# Antibody recognition of a Pseudomonas phage tail protein

The target was a phage tail protein from Pseudomonas, possibly a single domain of it.

Target sequence: MANQARGQRDYLLSVAAIRIAPLQDAADLDEATTAEVALLKKWKQYRVAVNRVPDQPDYPLSITWPVEPS

Starting antibody Fv, numbered sequentially along each chain: VH: QVQLVQSGAEVRKPGASVTVSCKTSGYTFTEDLVVWVRQAPGQGLEWMGVIFPDDGETYFAQKFKGRVTLTRDTSTSTVFMELSSLRSDDTAIYYCAREKLFLLDGTLVSAVDFWGQGTLVTVSS VL: DIVMTQSPLSLPVTPGEAASISCRSSQSVVDLFGNSVLDWYLQKPGQSPQLLIYLASYRYTGVPHRFSGSGSGTEFTLKISRVEAEDVGVYYCMQMRARPTFGQGTKVEIK

In silico complex, binder last:
Amino acid sequence: MANQARGQRDYLLSVAAIRIAPLQDAADLDEATTAEVALLKKWKQYRVAVNRVPDQPDYPLSITWPVEPS
Amino acid sequence: QVQLVQSGAEVRKPGASVTVSCKTSGYTFTEDLVVWVRQAPGQGLEWMGVIFPDDGETYFAQKFKGRVTLTRDTSTSTVFMELSSLRSDDTAIYYCAREKLFLLDGTLVSAVDFWGQGTLVTVSS
Amino acid sequence: DIVMTQSPLSLPVTPGEAASISCRSSQSVVDLFGNSVLDWYLQKPGQSPQLLIYLASYRYTGVPHRFSGSGSGTEFTLKISRVEAEDVGVYYCMQMRARPTFGQGTKVEIK
């Protein structure tokens, strides 16, 4: 249960990193649209929430997985 | 039922500052963006800046950086635009508008869809 | 800044006539996902601007079907298939690919 939950969390963190990287680069270069900045913020919030899944009260027996931005 | 209602007309002297408020209703204030656009008499539209109401982050047209401040009050769903060091060529109608964030074919996009009624700011000596 | 150039700047029309307004950007307005971030607005006399078309070709809710948008990349067109008296005003294109900028406006009026 805990090992499977940790594996899922690590997978979701890796997906978030892939989605964030080009948006972050565009934002850093001042080349992002406002919608792209908004999407970047949503993915960062998602990544933080995924990272904090083990802090949930019923972890690992009952887990509420964060919903991806898109 | 989405509305953006702006504060009333203002008159200022050069060198002063002005603040225009924009009260939003009919949607969740923190889910969408608020932009500011002005229009000098007889002229076209000029984008000034945008605020993300959820965290207060702002972006401005280069022309206005250093003179425009955007803030918000999430408890009243209101955005404030302050323009400082006013000049006579700042005389314009100032609009706030909602930039709606939405999904199109799984991709997050936006469009400016609802506009306030406009606020005339007159700068004269 | 991305410069948006509209033509014509003045467009007198007879009611029932078709109208076409072009907008050219100084550089591509395509975002990371392939969308052309180009919108069209109408400002009727004495009114705030209203959204007509977003992302080059999508008609906003409630906008009559006589309005259509086309184009991609750097060249865009707004068409009105049959102009009505209520369509008079100034039409603006706006790009939101970078710091947003408007075209100069096209004044449509009944001749």

All structures and binding outcomes described here were computed predictions, and none was measured.

## Mutant 1

Light-chain Phe33→Tyr/Arg97→Glu lowered predicted affinity, so the starting design remained the template. In CDR-L1, tyrosine lay against target Leu39 as phenylalanine had. In CDR-L3, Arg97 had donated a hydrogen bond to the backbone of target Glu31, whereas glutamate only grazed that loop. The lost bond and the added charge beside an acidic loop were plausible causes, although the tyrosine may have contributed.

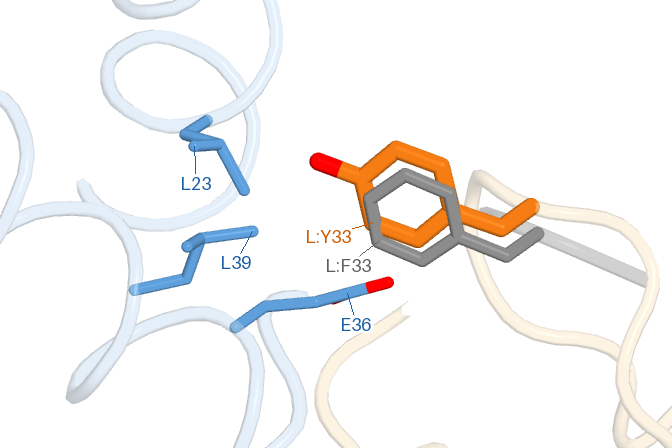
Light-chain Phe33→Tyr, with the old side chain gray, the new one orange, and target Leu23, Glu36 and Leu39 blue. These views use one predicted model apiece and draw its polar contacts as dashes; some don't hold up in repeat predictions, and the text doesn't count them.

## Mutant 2

With heavy-chain Tyr59→Arg/Leu101→Val, predicted affinity was far lower. In the template, Tyr59 of CDR-H2 covered target Val37, and Leu101 of CDR-H3 rested on target Ala35 and Ala38. A charged residue and a shorter one probably suited this nonpolar helical surface poorly, but the mutant could not be placed reliably on the target.

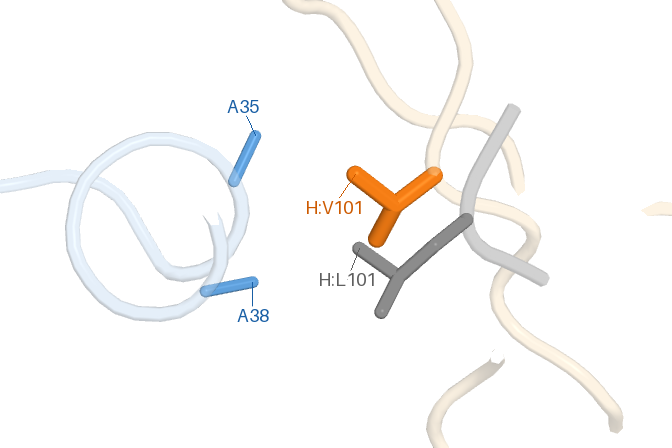
Heavy-chain Leu101→Val beside target Ala35 and Ala38.

## Mutant 3

Heavy-chain Asp54→Glu gave higher predicted affinity and became the template. This CDR-H2 residue kept its charge and grew by a methylene group, yet only brushed target Gln45 in either form. Nearby, heavy-chain Phe52 gained contact with target Thr34. A small adjustment of the loop may have helped, since the mutated residue's own contacts did not explain the gain.

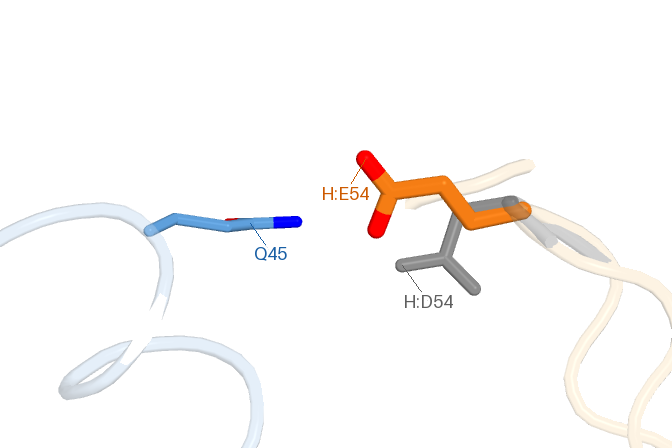
Heavy-chain Asp54→Glu beside target Gln45.

## Mutant 4

Heavy-chain Leu108→Phe had lower predicted affinity than the template. The CDR-H3 leucine had nestled against target Ala38, Leu39 and Lys42. Phenylalanine kept these partners and also reached target Ala35, but heavy-chain Leu33 lost its contact with target Thr34. The bulkier ring may have extended its own packing at the expense of the surrounding fit.

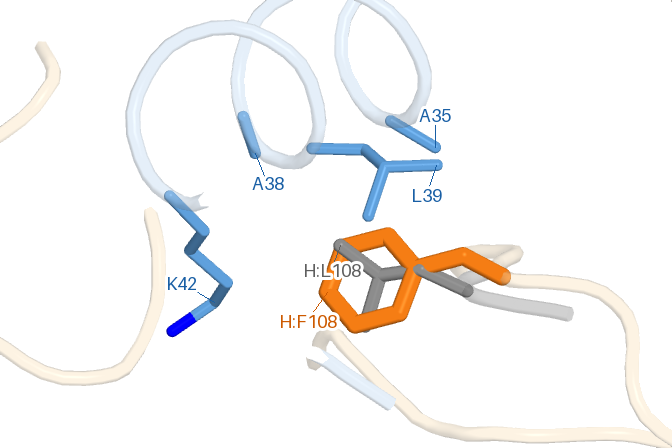
Heavy-chain Leu108→Phe with target Ala35, Ala38, Leu39 and Lys42.

## Mutant 5

Heavy-chain Leu108→Phe/light-chain Arg99→Pro left predicted affinity essentially unchanged, and the template was retained. Phe108 covered the same target residues as leucine, while proline in CDR-L3 gave up the salt bridge to target Asp30. Light-chain Arg97 lost its hydrogen bond, and heavy-chain Leu33 again left target Thr34. New packing of light-chain Leu32 against target Leu23, and of light-chain Ala98 against target Glu31, may have offset these losses.

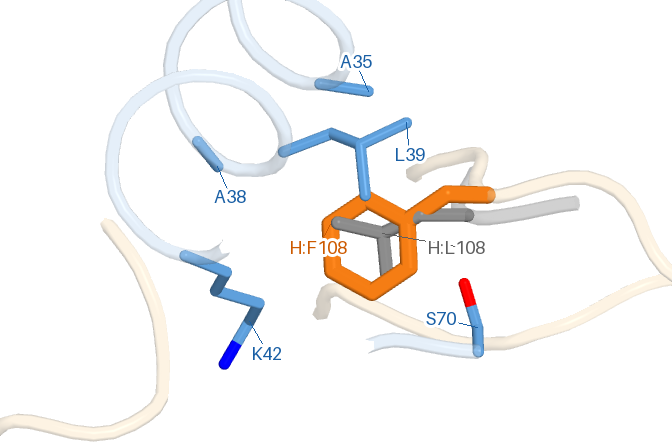
Heavy-chain Leu108→Phe with target Ala35, Ala38, Leu39, Lys42 and Ser70.

## Mutant 6

For heavy-chain Glu99→Asp/light-chain Phe33→Tyr, predicted affinity was much lower. Glu99 of CDR-H3 had hydrogen-bonded to target Thr34, and Phe33 had contacted target Leu39. Aspartate shortened the reach of the carboxylate, while tyrosine brought a hydroxyl toward a nonpolar patch. No dependable complex emerged to show why such conservative mutations cost so much together.

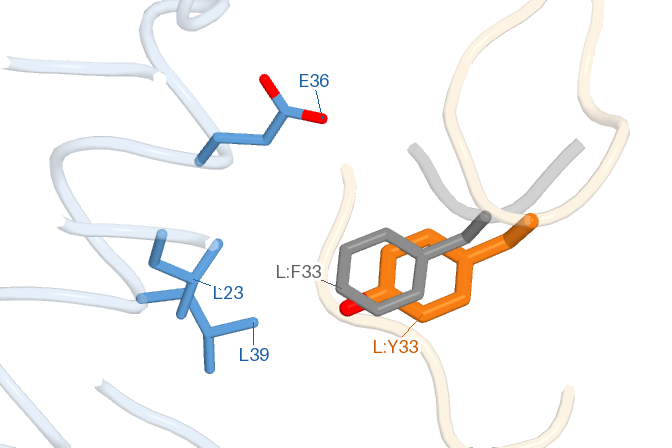
Light-chain Phe33→Tyr near target Leu23, Glu36 and Leu39.

## Mutant 7

Heavy-chain Phe52→Ile/Asp55→Glu sharply lowered predicted affinity. In the template's CDR-H2, the Phe52 ring spanned target Thr34, Val37, Ala38 and Lys41, and Asp55 formed a salt bridge with that same lysine. The mutant's binding geometry was uncertain. Branched isoleucine may have failed to replace the flat ring, or the longer acid may have fitted the lysine less well.

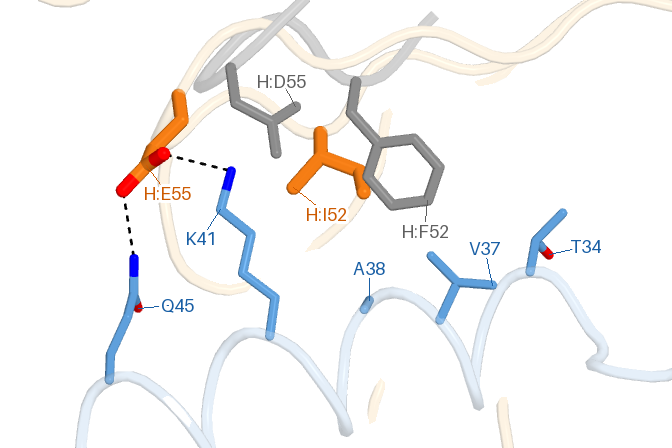
Heavy-chain Phe52→Ile/Asp55→Glu with target Thr34, Val37, Ala38, Lys41 and Gln45.

## Mutant 8

Heavy-chain Phe52→Leu/Ser110→Gly resulted in far lower predicted affinity, with no trustworthy model of the complex. Leucine preserved the hydrophobicity of Phe52 but lacked the broad face that had covered the target helix. Ser110 had only skirted target Thr34 and Ala35, although glycine could have loosened CDR-H3. The two effects could not be separated.

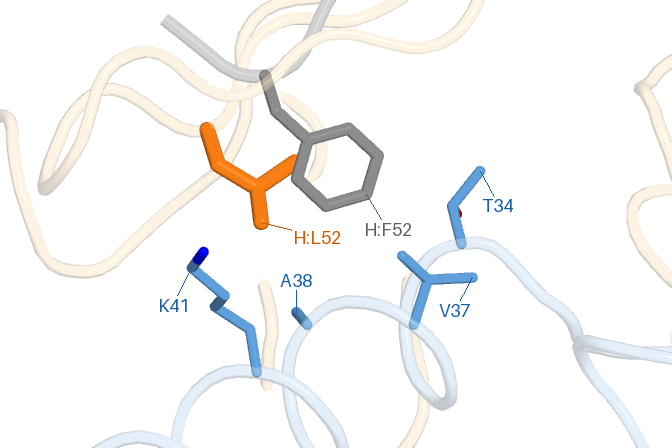
Heavy-chain Phe52→Leu with target Thr34, Val37, Ala38 and Lys41.

## Mutant 9

After heavy-chain Asp55→Glu/Tyr59→Asn, predicted affinity was much lower than the template's. These mutations lengthened the acid paired with target Lys41 and replaced the ring over target Val37 with a small polar amide. Either might have weakened the hold of CDR-H2 on the helix, but the new contacts could not be assigned with confidence.

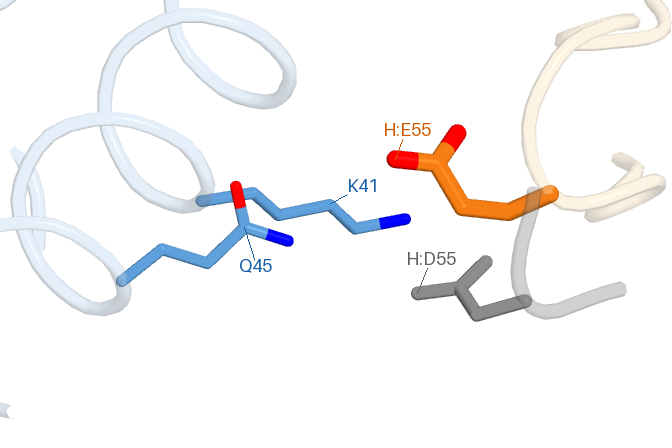
Heavy-chain Asp55→Glu near target Lys41 and Gln45.

## Mutant 10

With heavy-chain Glu99→Asp/Leu103→Phe, predicted affinity was higher, and both CDR-H3 mutations entered the template. Leu103 had contacted target Ser70, whereas phenylalanine also reached Leu39 and Pro69, bridging the target's helix and C-terminal loop. Asp99 lost the hydrogen bond to target Thr34, and heavy-chain Leu33 lost its packing there. The ring's wider coverage probably outweighed these losses, though neither mutation was tested alone. Asp99, also present in mutant 6, was evidently tolerable in this setting.

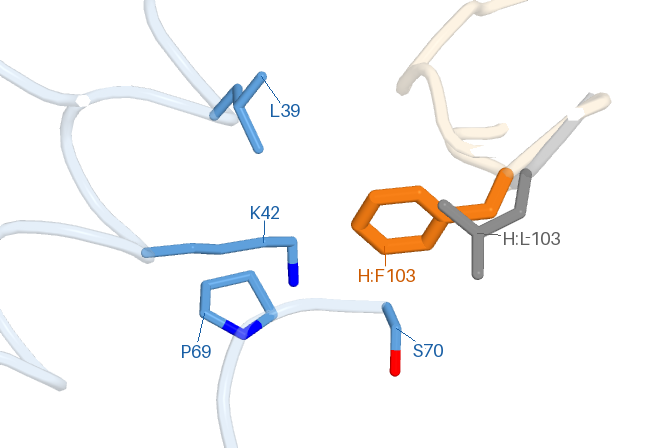
Heavy-chain Leu103→Phe with target Leu39, Lys42, Pro69 and Ser70.

## Mutant 11

Heavy-chain Phe52→Ser/Leu101→Phe lowered predicted affinity greatly and left the binding mode unresolved. Serine removed the ring that had lain across the target helix, while phenylalanine added bulk where leucine had fitted against target Ala35 and Ala38. A gap at one site and crowding at the other were both possible.

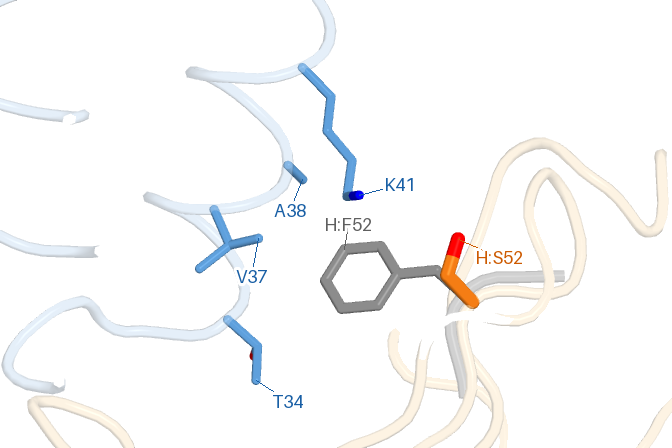
Heavy-chain Phe52→Ser, superimposed on the template's pose, with target Thr34, Val37, Ala38 and Lys41.

## Mutant 12

Heavy-chain Asp99→Glu/Val109→Lys had higher predicted affinity and was carried forward as the template. The return to glutamate restored the hydrogen bond to target Thr34, now alongside heavy-chain Phe103. Lys109 in CDR-H3, like valine before it, made only glancing contact with target Ala35. The recovered bond offered the simplest explanation, although a contribution from the lysine could not be excluded.

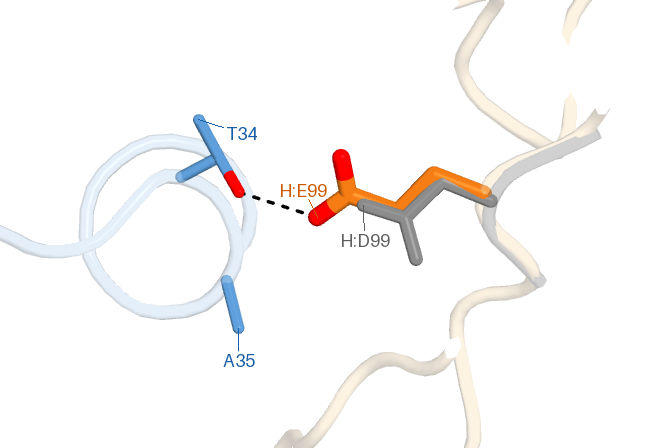
Heavy-chain Asp99→Glu beside target Thr34 and Ala35.

## Mutant 13

For heavy-chain Lys109→Phe/light-chain Asp31→His, predicted affinity was far lower. Position 109 remained at the fringe of target Ala35. In CDR-L1, histidine lay against target Glu36 and removed the apparent repulsion between that residue and Asp31. However, light-chain Leu32 lost its backbone hydrogen bond and packing with target Glu36, and light-chain Phe33 lost contact with target Leu23. This disturbance of CDR-L1 probably outweighed both the charge relief and a new hydrogen bond between heavy-chain Glu54 and target Gln45.

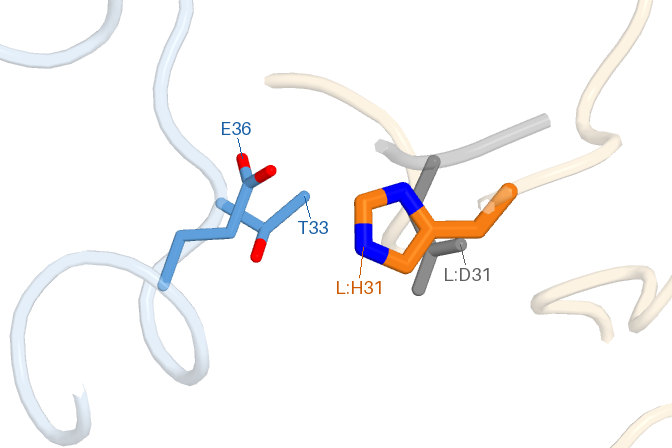
Light-chain Asp31→His near target Thr33 and Glu36.

## Mutant 14

Heavy-chain Phe52→Gly/light-chain Arg97→His gave much lower predicted affinity. Glycine left no side chain to cover the target helix, and histidine probably lacked the reach of arginine toward the backbone of target Glu31. These were inferences from the template, because the mutant had no well-defined placement.

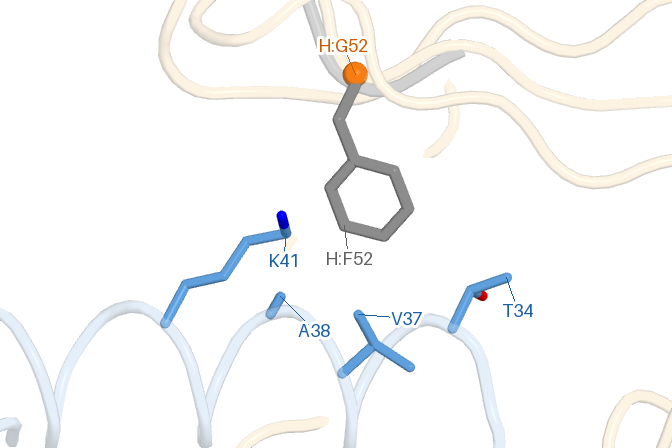
Heavy-chain Phe52→Gly, superimposed on the template's pose, with target Thr34, Val37, Ala38 and Lys41.

## Mutant 15

With heavy-chain Phe52→Leu/Leu108→Glu, predicted affinity was far lower, and the modelled complex was unreliable. Besides removing the Phe52 ring, the mutations put a carboxylate where leucine had met target Ala38, Leu39 and Lys42. Glutamate could in principle have paired with the lysine, but burying a charge against the nonpolar residues was probably costly.

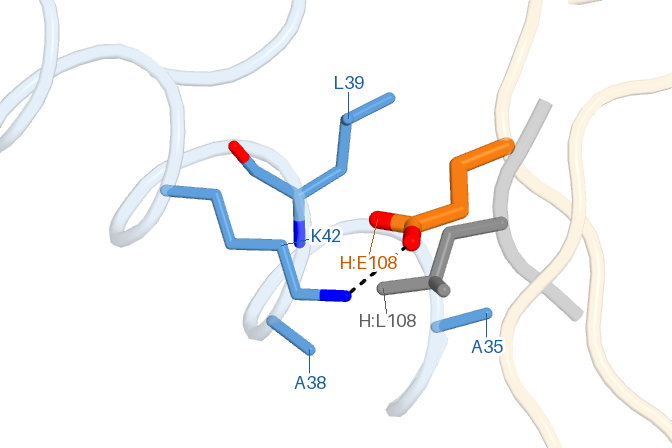
Heavy-chain Leu108→Glu with target Ala35, Ala38, Leu39 and Lys42.

## Mutant 16

Heavy-chain Phe52→Met/light-chain Arg97→Phe lowered predicted affinity by a wide margin. Flexible methionine may have been a poor substitute for a rigid ring on the target helix, and a phenylalanine side chain could not donate the hydrogen bond that Arg97 had made to target Glu31. The predicted arrangement was too uncertain to distinguish these causes.

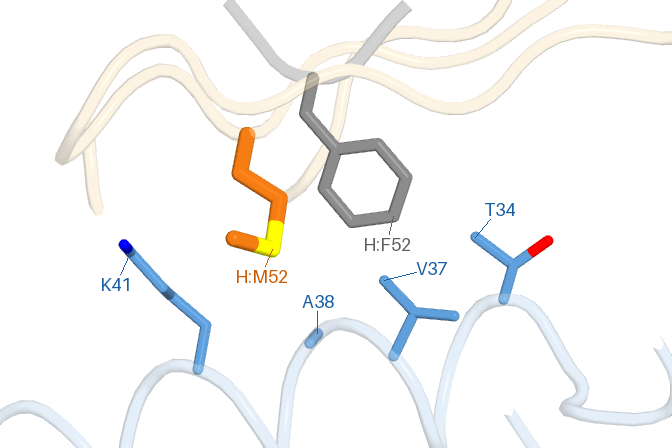
Heavy-chain Phe52→Met with target Thr34, Val37, Ala38 and Lys41.

## Mutant 17

Heavy-chain Val50→Leu/Tyr59→Asp had lower predicted affinity, and the template was kept. In CDR-H2, Asp59 no longer covered target Val37, while Leu50 pressed against target Thr34, which valine had scarcely reached. Heavy-chain Leu33 and Glu99 also gained packing on that threonine, but Glu99 lost its hydrogen bond to it and heavy-chain Phe52 lost contact with it. The added packing apparently did not repay the lost interactions.

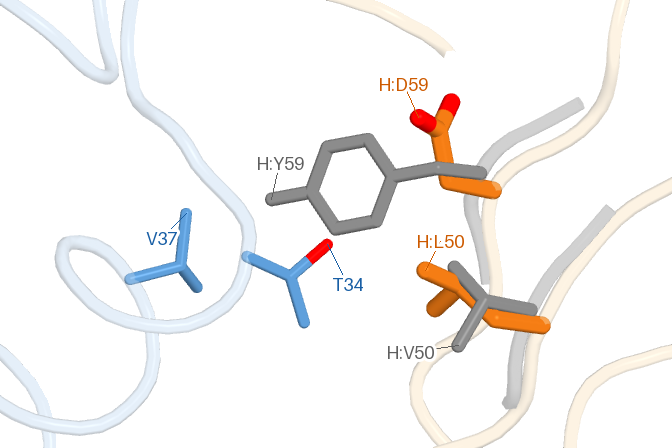
Heavy-chain Val50→Leu/Tyr59→Asp beside target Thr34 and Val37.

## The final design

Mutant 12 was the best design overall, with far higher predicted affinity than the starting antibody and a confidently modelled interface. Its net mutations were heavy-chain Asp54→Glu/Leu103→Phe/Val109→Lys.

Final sequence: VH: QVQLVQSGAEVRKPGASVTVSCKTSGYTFTEDLVVWVRQAPGQGLEWMGVIFPEDGETYFAQKFKGRVTLTRDTSTSTVFMELSSLRSDDTAIYYCAREKLFFLDGTLKSAVDFWGQGTLVTVSS VL: DIVMTQSPLSLPVTPGEAASISCRSSQSVVDLFGNSVLDWYLQKPGQSPQLLIYLASYRYTGVPHRFSGSGSGTEFTLKISRVEAEDVGVYYCMQMRARPTFGQGTKVEIK

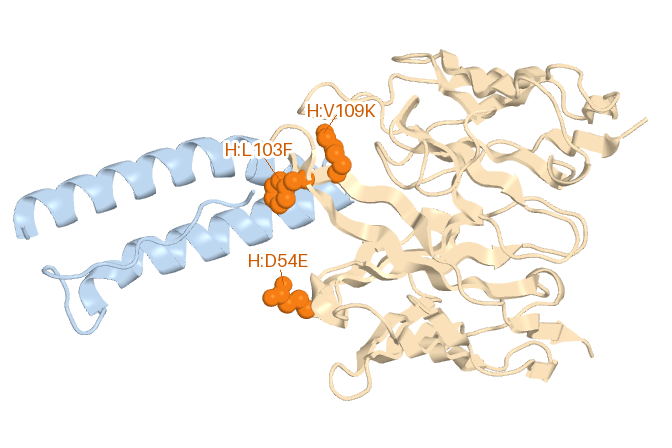
The final complex, with the target pale blue, the antibody pale orange, and the side chains that differ from the start as orange spheres.

## What the predictions favored

The predictions favored close nonpolar coverage of the target helix from Thr34 to Lys42. On the heavy chain, this meant aromatic rings at Phe52 and Tyr59, leucines at 101 and 108, and a phenylalanine at 103 reaching toward target Pro69 and Ser70. Every mutant lacking heavy-chain Phe52 had far lower predicted affinity, although each also carried a second mutation.

Around this core, the preferred polar residues matched their partners in length and chemistry. Heavy-chain Asp55 and Glu57 paired with target Lys41, and heavy-chain Glu99 reached target Thr34. Glutamate was also preferred at heavy-chain 54, for reasons that remained unclear. Light-chain Leu32 engaged target Glu36, light-chain Phe33 covered target Leu23 and Leu39, and light-chain Arg97 and Arg99 met the target's acidic Asp30–Glu31 loop, though the arginine contacts appeared replaceable in mutant 5.

Mostly on the evidence of paired mutations, the predictions argued against removing the CDR-H2 rings, lengthening heavy-chain Asp55, resizing the CDR-H3 leucines at 101 and 108, adding a hydroxyl to light-chain Phe33, or placing charges on the helix's nonpolar surface. Neither extra packing nor relief of an apparent charge clash ensured higher predicted affinity when neighboring contacts were lost in exchange.